Target: a bacterial DUF4160 domain-containing protein

Target sequence: MKRGDPYNRGQTFRKQPLLRFLLMPNLSSFYGIKITMNYNDHNPPRIHAEYQDYEAIIMIQTGEVCGQMPKRGLNLIWEWLDLHQSELLENWENARQRKPLNRIDPLP

Starting minibinder: MYTLDILNKRLYIYKNNEEIARVPMTEKEIERLIYLVYEVLDYAEEGYYEEFEYYRRRFLSFLFYFLYDNGVDEDVIIAIIDELEELIDEL

This is the structural model for those sequences.
Amino acid sequence: MKRGDPYNRGQTFRKQPLLRFLLMPNLSSFYGIKITMNYNDHNPPRIHAEYQDYEAIIMIQTGEVCGQMPKRGLNLIWEWLDLHQSELLENWENARQRKPLNRIDPLP
Amino acid sequence: MYTLDILNKRLYIYKNNEEIARVPMTEKEIERLIYLVYEVLDYAEEGYYEEFEYYRRRFLSFLFYFLYDNGVDEDVIIAIIDELEELIDEL
Repeated sequence: MKRGDPYNRGQTFRKQPLLRFLLMPNLSSFYGIKITMNYNDHNPPRIHAEYQDYEAIIMIQTGEVCGQMPKRGLNLIWEWLDLHQSELLENWENARQRKPLNRIDPLP
Repeated sequence: MYTLDILNKRLYIYKNNEEIARVPMTEKEIERLIYLVYEVLDYAEEGYYEEFEYYRRRFLSFLFYFLYDNGVDEDVIIAIIDELEELIDEL
């Protein structure tokens, strides 16, 4: 309902370092890709992926991508996502409830 | 410099992306820590200065004594708290 508050972008910018410090646990790492999940992210269920200087958000249930990621990285992320979708959805629900999150095995 | 990951009922401490400590953390302690830091973020965003300062003190005190009680080196704890204070001051 709030329309793009001009100060909202500034507050998001100011929060990001603290979120990265404590609230975006590294669920898995493989082939130079780092997978994190925010404790207080928006639906639908999503993960964040970092590879080199690229960042993307991937929707857990659809594989839809927001952001930028080389095709090689996306293929690896999608392969890993297919293997671990249930574990990711469990972590997503635990994050909403402020419950412990669990590490997930890397892509072999 | 420092980051903290809370996973597998443990708090992991990283310095320059290298794990330097890991300590057990109960579900209640995890819930409490996450609650406190989000109260800090929420009250900073809303501009409620008294509540922001209250939760800031509660968050930093909780984290300090949790780490101290779990045997983390005090110099490491102070460095972590200093970095957190800088990040919170930017809110």

All structures and mutation effects here come from computation, not from experiment.

Round 1 tests I88R in the binder's third helix, and it is predicted to weaken binding. The isoleucine only grazes target L18, and the arginine only grazes target R9. The binder shifts, and its L4 loses a backbone hydrogen bond with target F21. A charge beside this nonpolar patch may be what unsettles the pose. The starting design remains the baseline.

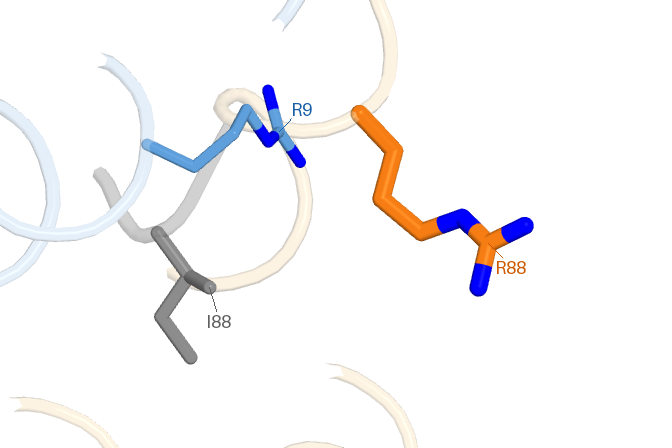
I88R near target R9, with the old binder laid onto the new pose, the old side chain in gray, the new one in orange and the target in blue. Here and below, any dashes link polar atoms that lie close in one sampled model; some don't hold up in repeat predictions, and the text doesn't count them.

In round 2, the loop mutation K9R scores level with the baseline. Both long, positive side chains rest against target P100. The backbone of binder I6 gains a hydrogen bond to target Y39, with no evident benefit, and K9 stays.

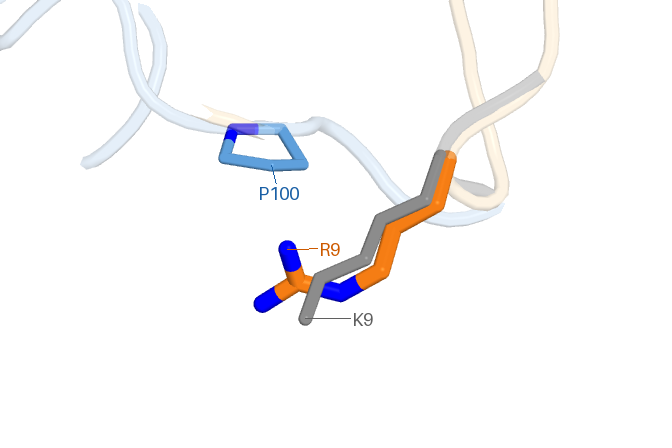
K9R beside target P100.

Round 3 makes E83Q in helix 3, leaving predicted affinity about the same. Either side chain just brushes target F21, so the charge here seems to matter little. The mutation is not kept.

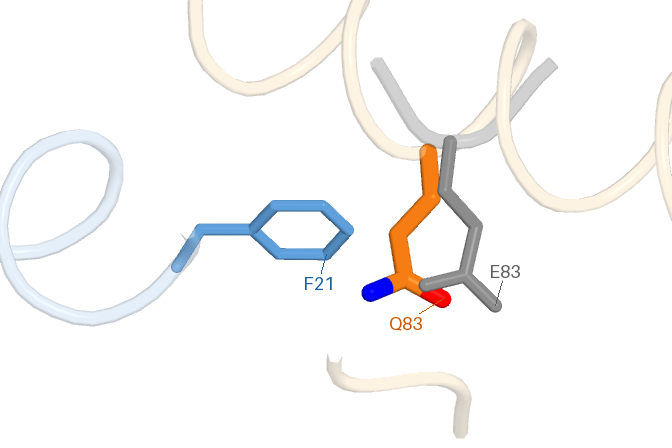
E83Q beside target F21.

N8S, in round 4, is neither favored nor disfavored by the calculation and is also set aside. Serine gives up this loop position's packing against target R103 but preserves the hydrogen bonds to the backbone of target L101 and R103. A smaller polar residue apparently suffices.

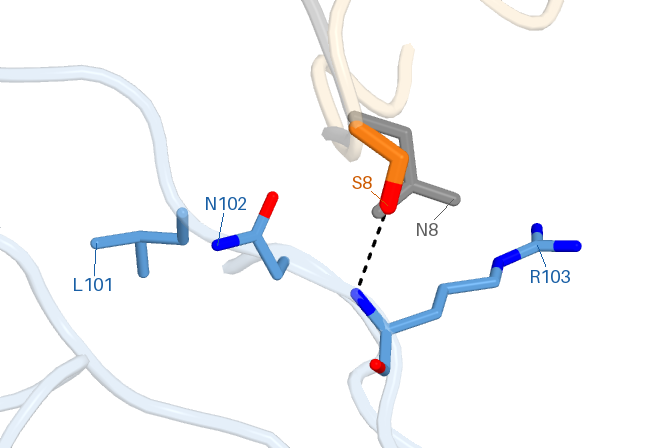
N8S with target L101, N102 and R103.

Round 5 tries K9F, which performs on a par with the baseline in silico. The lysine's contact with target P100 goes, and the ring finds no lasting partner. The pose shifts, bringing binder M1 and T3 against target P17 while binder L4 loses its hydrogen bond with target F21. These changes may offset each other, and the baseline stands.

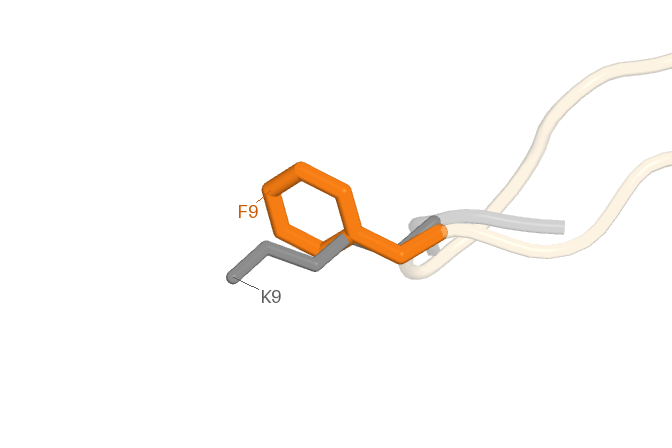
K9F, with the old binder laid onto the new pose and no target residue near enough to draw.

Round 6 puts D5S in the first strand and is expected to reduce affinity. Aspartate lies against target P25 and hydrogen-bonds to the backbone of target N26, whereas serine holds neither, probably because it is too short. Binder Y12 and Y14 also lose hold of target R103, so D5 may help seat the neighboring strand. It is retained.

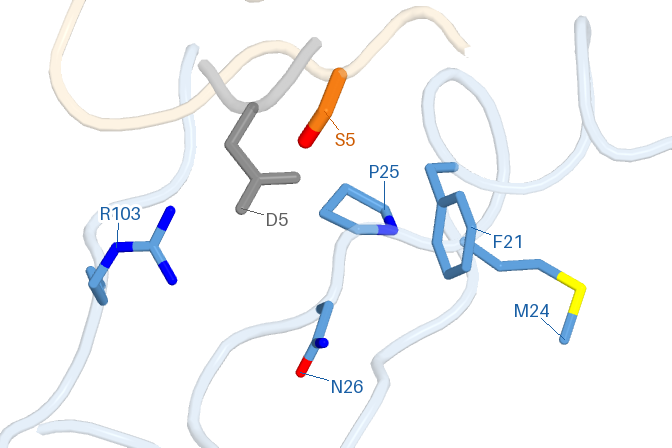
D5S with target F21, M24, P25, N26 and R103.

In round 7, L84F in helix 3 scores below the baseline and is dropped. Leucine sits against target F21, while phenylalanine meets target L18, L19 and L22 in a shifted pose. Binder Y2 and L4 both lose F21, suggesting that the larger ring is accommodated at the expense of the first strand.

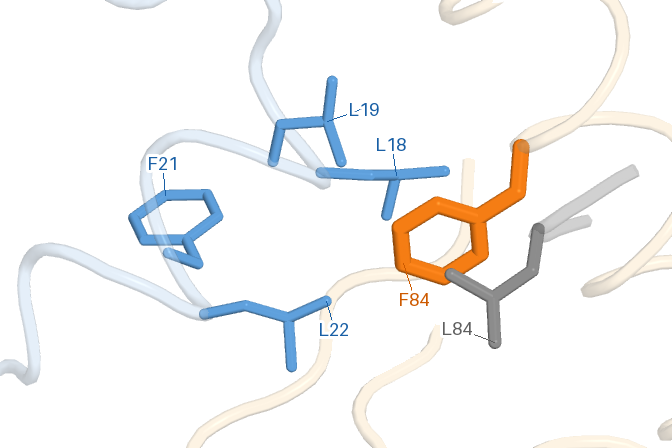
L84F among target L18, L19, F21 and L22.

Round 8 changes the binder's last residue with L91N, which the calculation disfavors. Leucine contacts target K15, and asparagine touches both R14 and K15. However, the binder moves, and its Y2 and L4 again come away from target F21. A nonpolar side chain may be the better anchor against the lysine's hydrocarbon stem, and L91 stays.

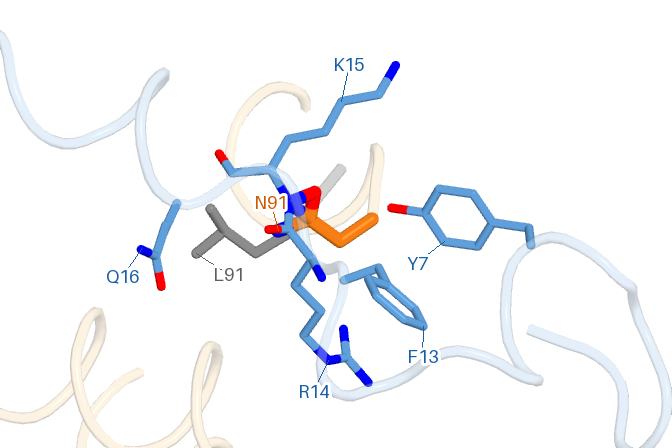
L91N with target Y7, F13, R14, K15 and Q16, the old binder laid onto the new pose.

Round 9 introduces V37A in helix 1, and it is predicted to strengthen binding. Valine touches target L18, L22 and L23, while alanine reaches only L23. Elsewhere, binder I34 gains target L23, binder E31 meets target R98, and the backbone of binder I6 hydrogen-bonds to target Y39. Less bulk plausibly lets the helix settle more snugly. V37A joins the baseline.

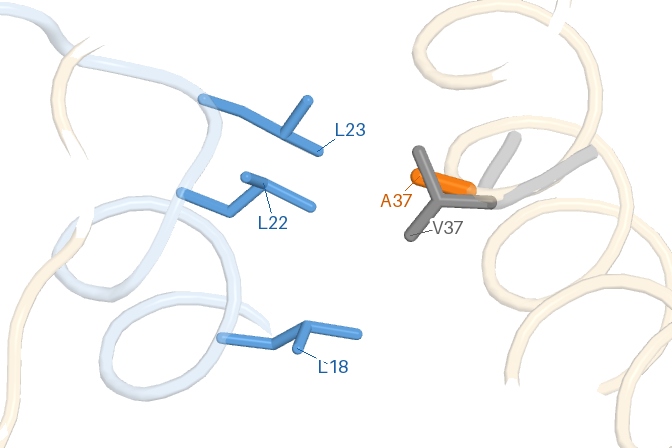
V37A facing target L18, L22 and L23.

D5W, in round 10, scores far below this baseline and is discarded. The binder can no longer be placed reliably, so there are no new contacts to interpret. Tryptophan is much bulkier than aspartate and is unlikely to reproduce its hydrogen bond to target N26. Together with D5S, this points to a specific need for aspartate's shape and carboxylate.

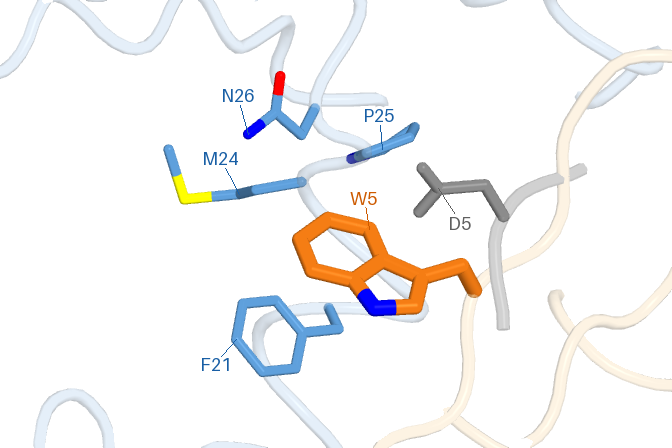
D5W with target F21, M24, P25 and N26.

Round 11 tests I6R in the first strand, which is expected to reduce affinity sharply. Isoleucine bonds through its backbone to target Y39, and the arginine variant yields no trustworthy pose. A long, charged side chain may be hard to fit beside the target's nonpolar stretch from F21 to P25. The baseline is unchanged.

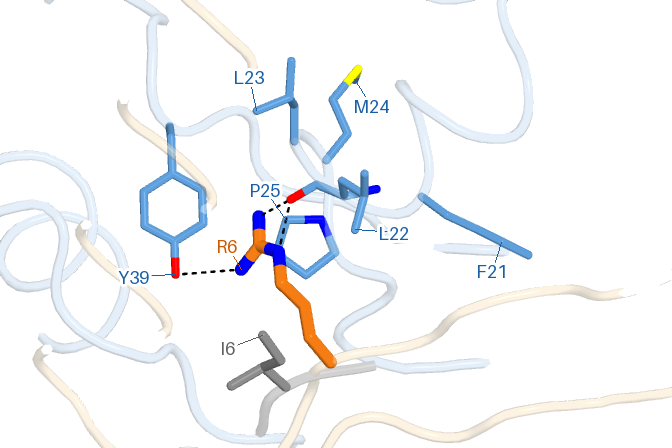
I6R with target F21 through P25 and Y39.

Round 12 combines E27F+Y35W in helix 1, and the pair underperforms badly in silico. In the baseline, binder E27 lies against target P100 and binder Y35 against target R98. With both larger aromatics present, the binding mode is uncertain. Neither mutation can be blamed alone, and neither is kept.

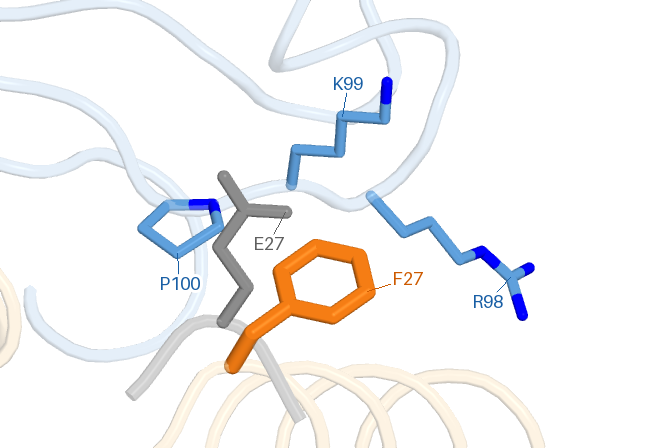
E27F near target R98, K99 and P100.

In round 13, Y35N is expected to enhance affinity. The tyrosine's packing against target R98 gives way to a hydrogen bond from asparagine, and binder Y38 now reaches R98 too. A compact polar group seems to suit the arginine, a good hydrogen-bond donor, better than a ring does. Y35N is carried forward with V37A.

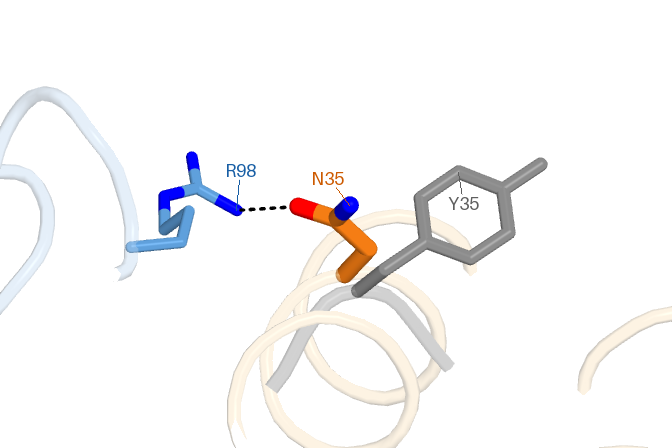
Y35N beside target R98.

Round 14 makes L7Y in the first strand, which is disfavored by the calculation. Leucine nestles among target P25, L101 and R103. Tyrosine keeps only R103 and hydrogen-bonds to it, while binder Y14 loses its own bond to that residue. The mutation appears to sacrifice nonpolar packing merely to exchange hydrogen bonds, and L7 stays.

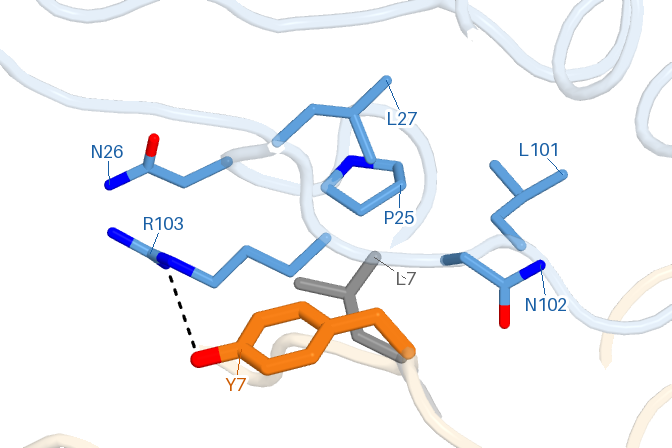
L7Y with target P25, N26, L27, L101, N102 and R103.

Round 15 pairs I6P+Y38L and outperforms the baseline in silico. In strand 1, isoleucine contacts target L22 and bonds to target Y39, whereas proline, which has no backbone NH, only skims L22. In helix 1, leucine retains the tyrosine's contacts with target L23, Y39 and R98 but gives up target L19 and the hydrogen bonds to target N38 and N40. Binder T3 replaces Y2 against target F21, and binder E31 moves from target R98 to K99 and P100. These contacts do not readily explain the gain, and neither mutation can be credited separately. Both enter the baseline.

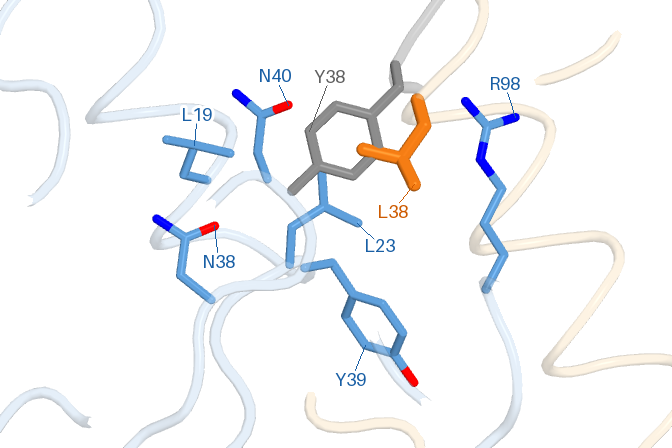
Y38L with target L19, L23, N38, Y39, N40 and R98.

Round 16 tries E31T in helix 1, with no clear change in predicted binding. Glutamate lies along target K99 and P100, while threonine hydrogen-bonds to the backbone of target R98, and binder T3 loses target F21. The trade looks roughly even, and E31 is retained.

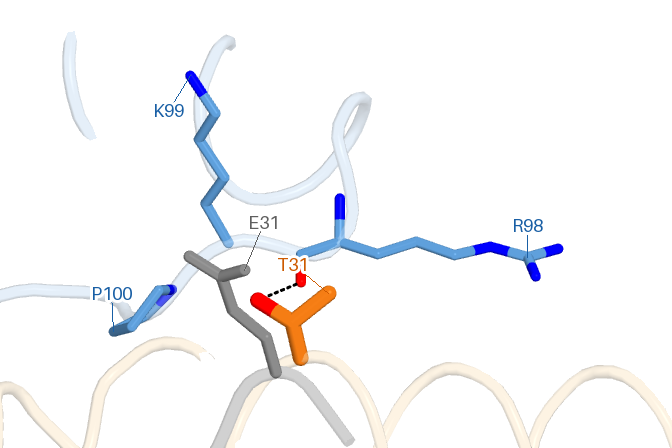
E31T with target R98, K99 and P100.

The best design overall carries I6P+Y35N+V37A+Y38L. It scores far above the starting design, and its interface is modelled with confidence.

Final sequence: MYTLDPLNKRLYIYKNNEEIARVPMTEKEIERLINLALEVLDYAEEGYYEEFEYYRRRFLSFLFYFLYDNGVDEDVIIAIIDELEELIDEL

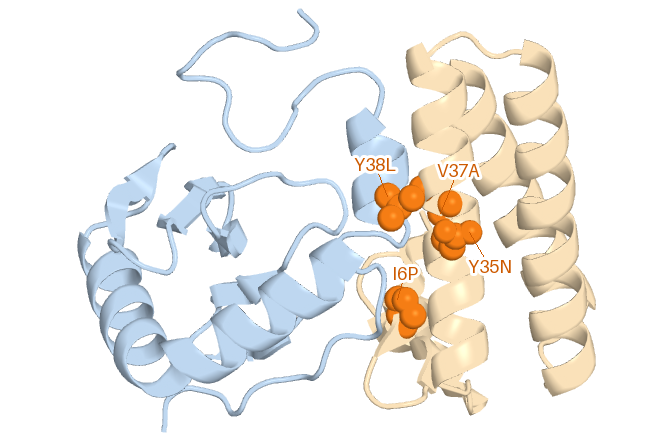
The final complex, with the target in pale blue, the binder in pale orange and the side chains that differ from the start as orange spheres.

The predictions favor a binder that covers the target's nonpolar patch, P17 to L19 and F21 to L23, with mostly aliphatic side chains. Binder L4, L33, I34, L38, L41, F59, L84 and L87 do this, with a small alanine preferred to valine at position 37. The binder's first strand supplies a backbone hydrogen bond from L4 to target F21, an aspartate at position 5 for the backbone of target N26, and a leucine at position 7 bridging target P25, L101 and R103. Binder N8, Y12 and Y14 also hold R103.

Around target R98, the calculation favors a compact polar residue at binder position 35, and the final model adds salt bridges from binder E39 and D42. Target K15 is met by the charge of binder E45 and the nonpolar side chain of binder L91. Binder positions 8, 9, 31 and 83 tolerate the mutations tried without gaining from them. The predictions argue against replacing binder D5, and against arginine at 6 or 88, aromatic rings at 7 or 84, asparagine at 91, and large aromatics at 27 and 35 together.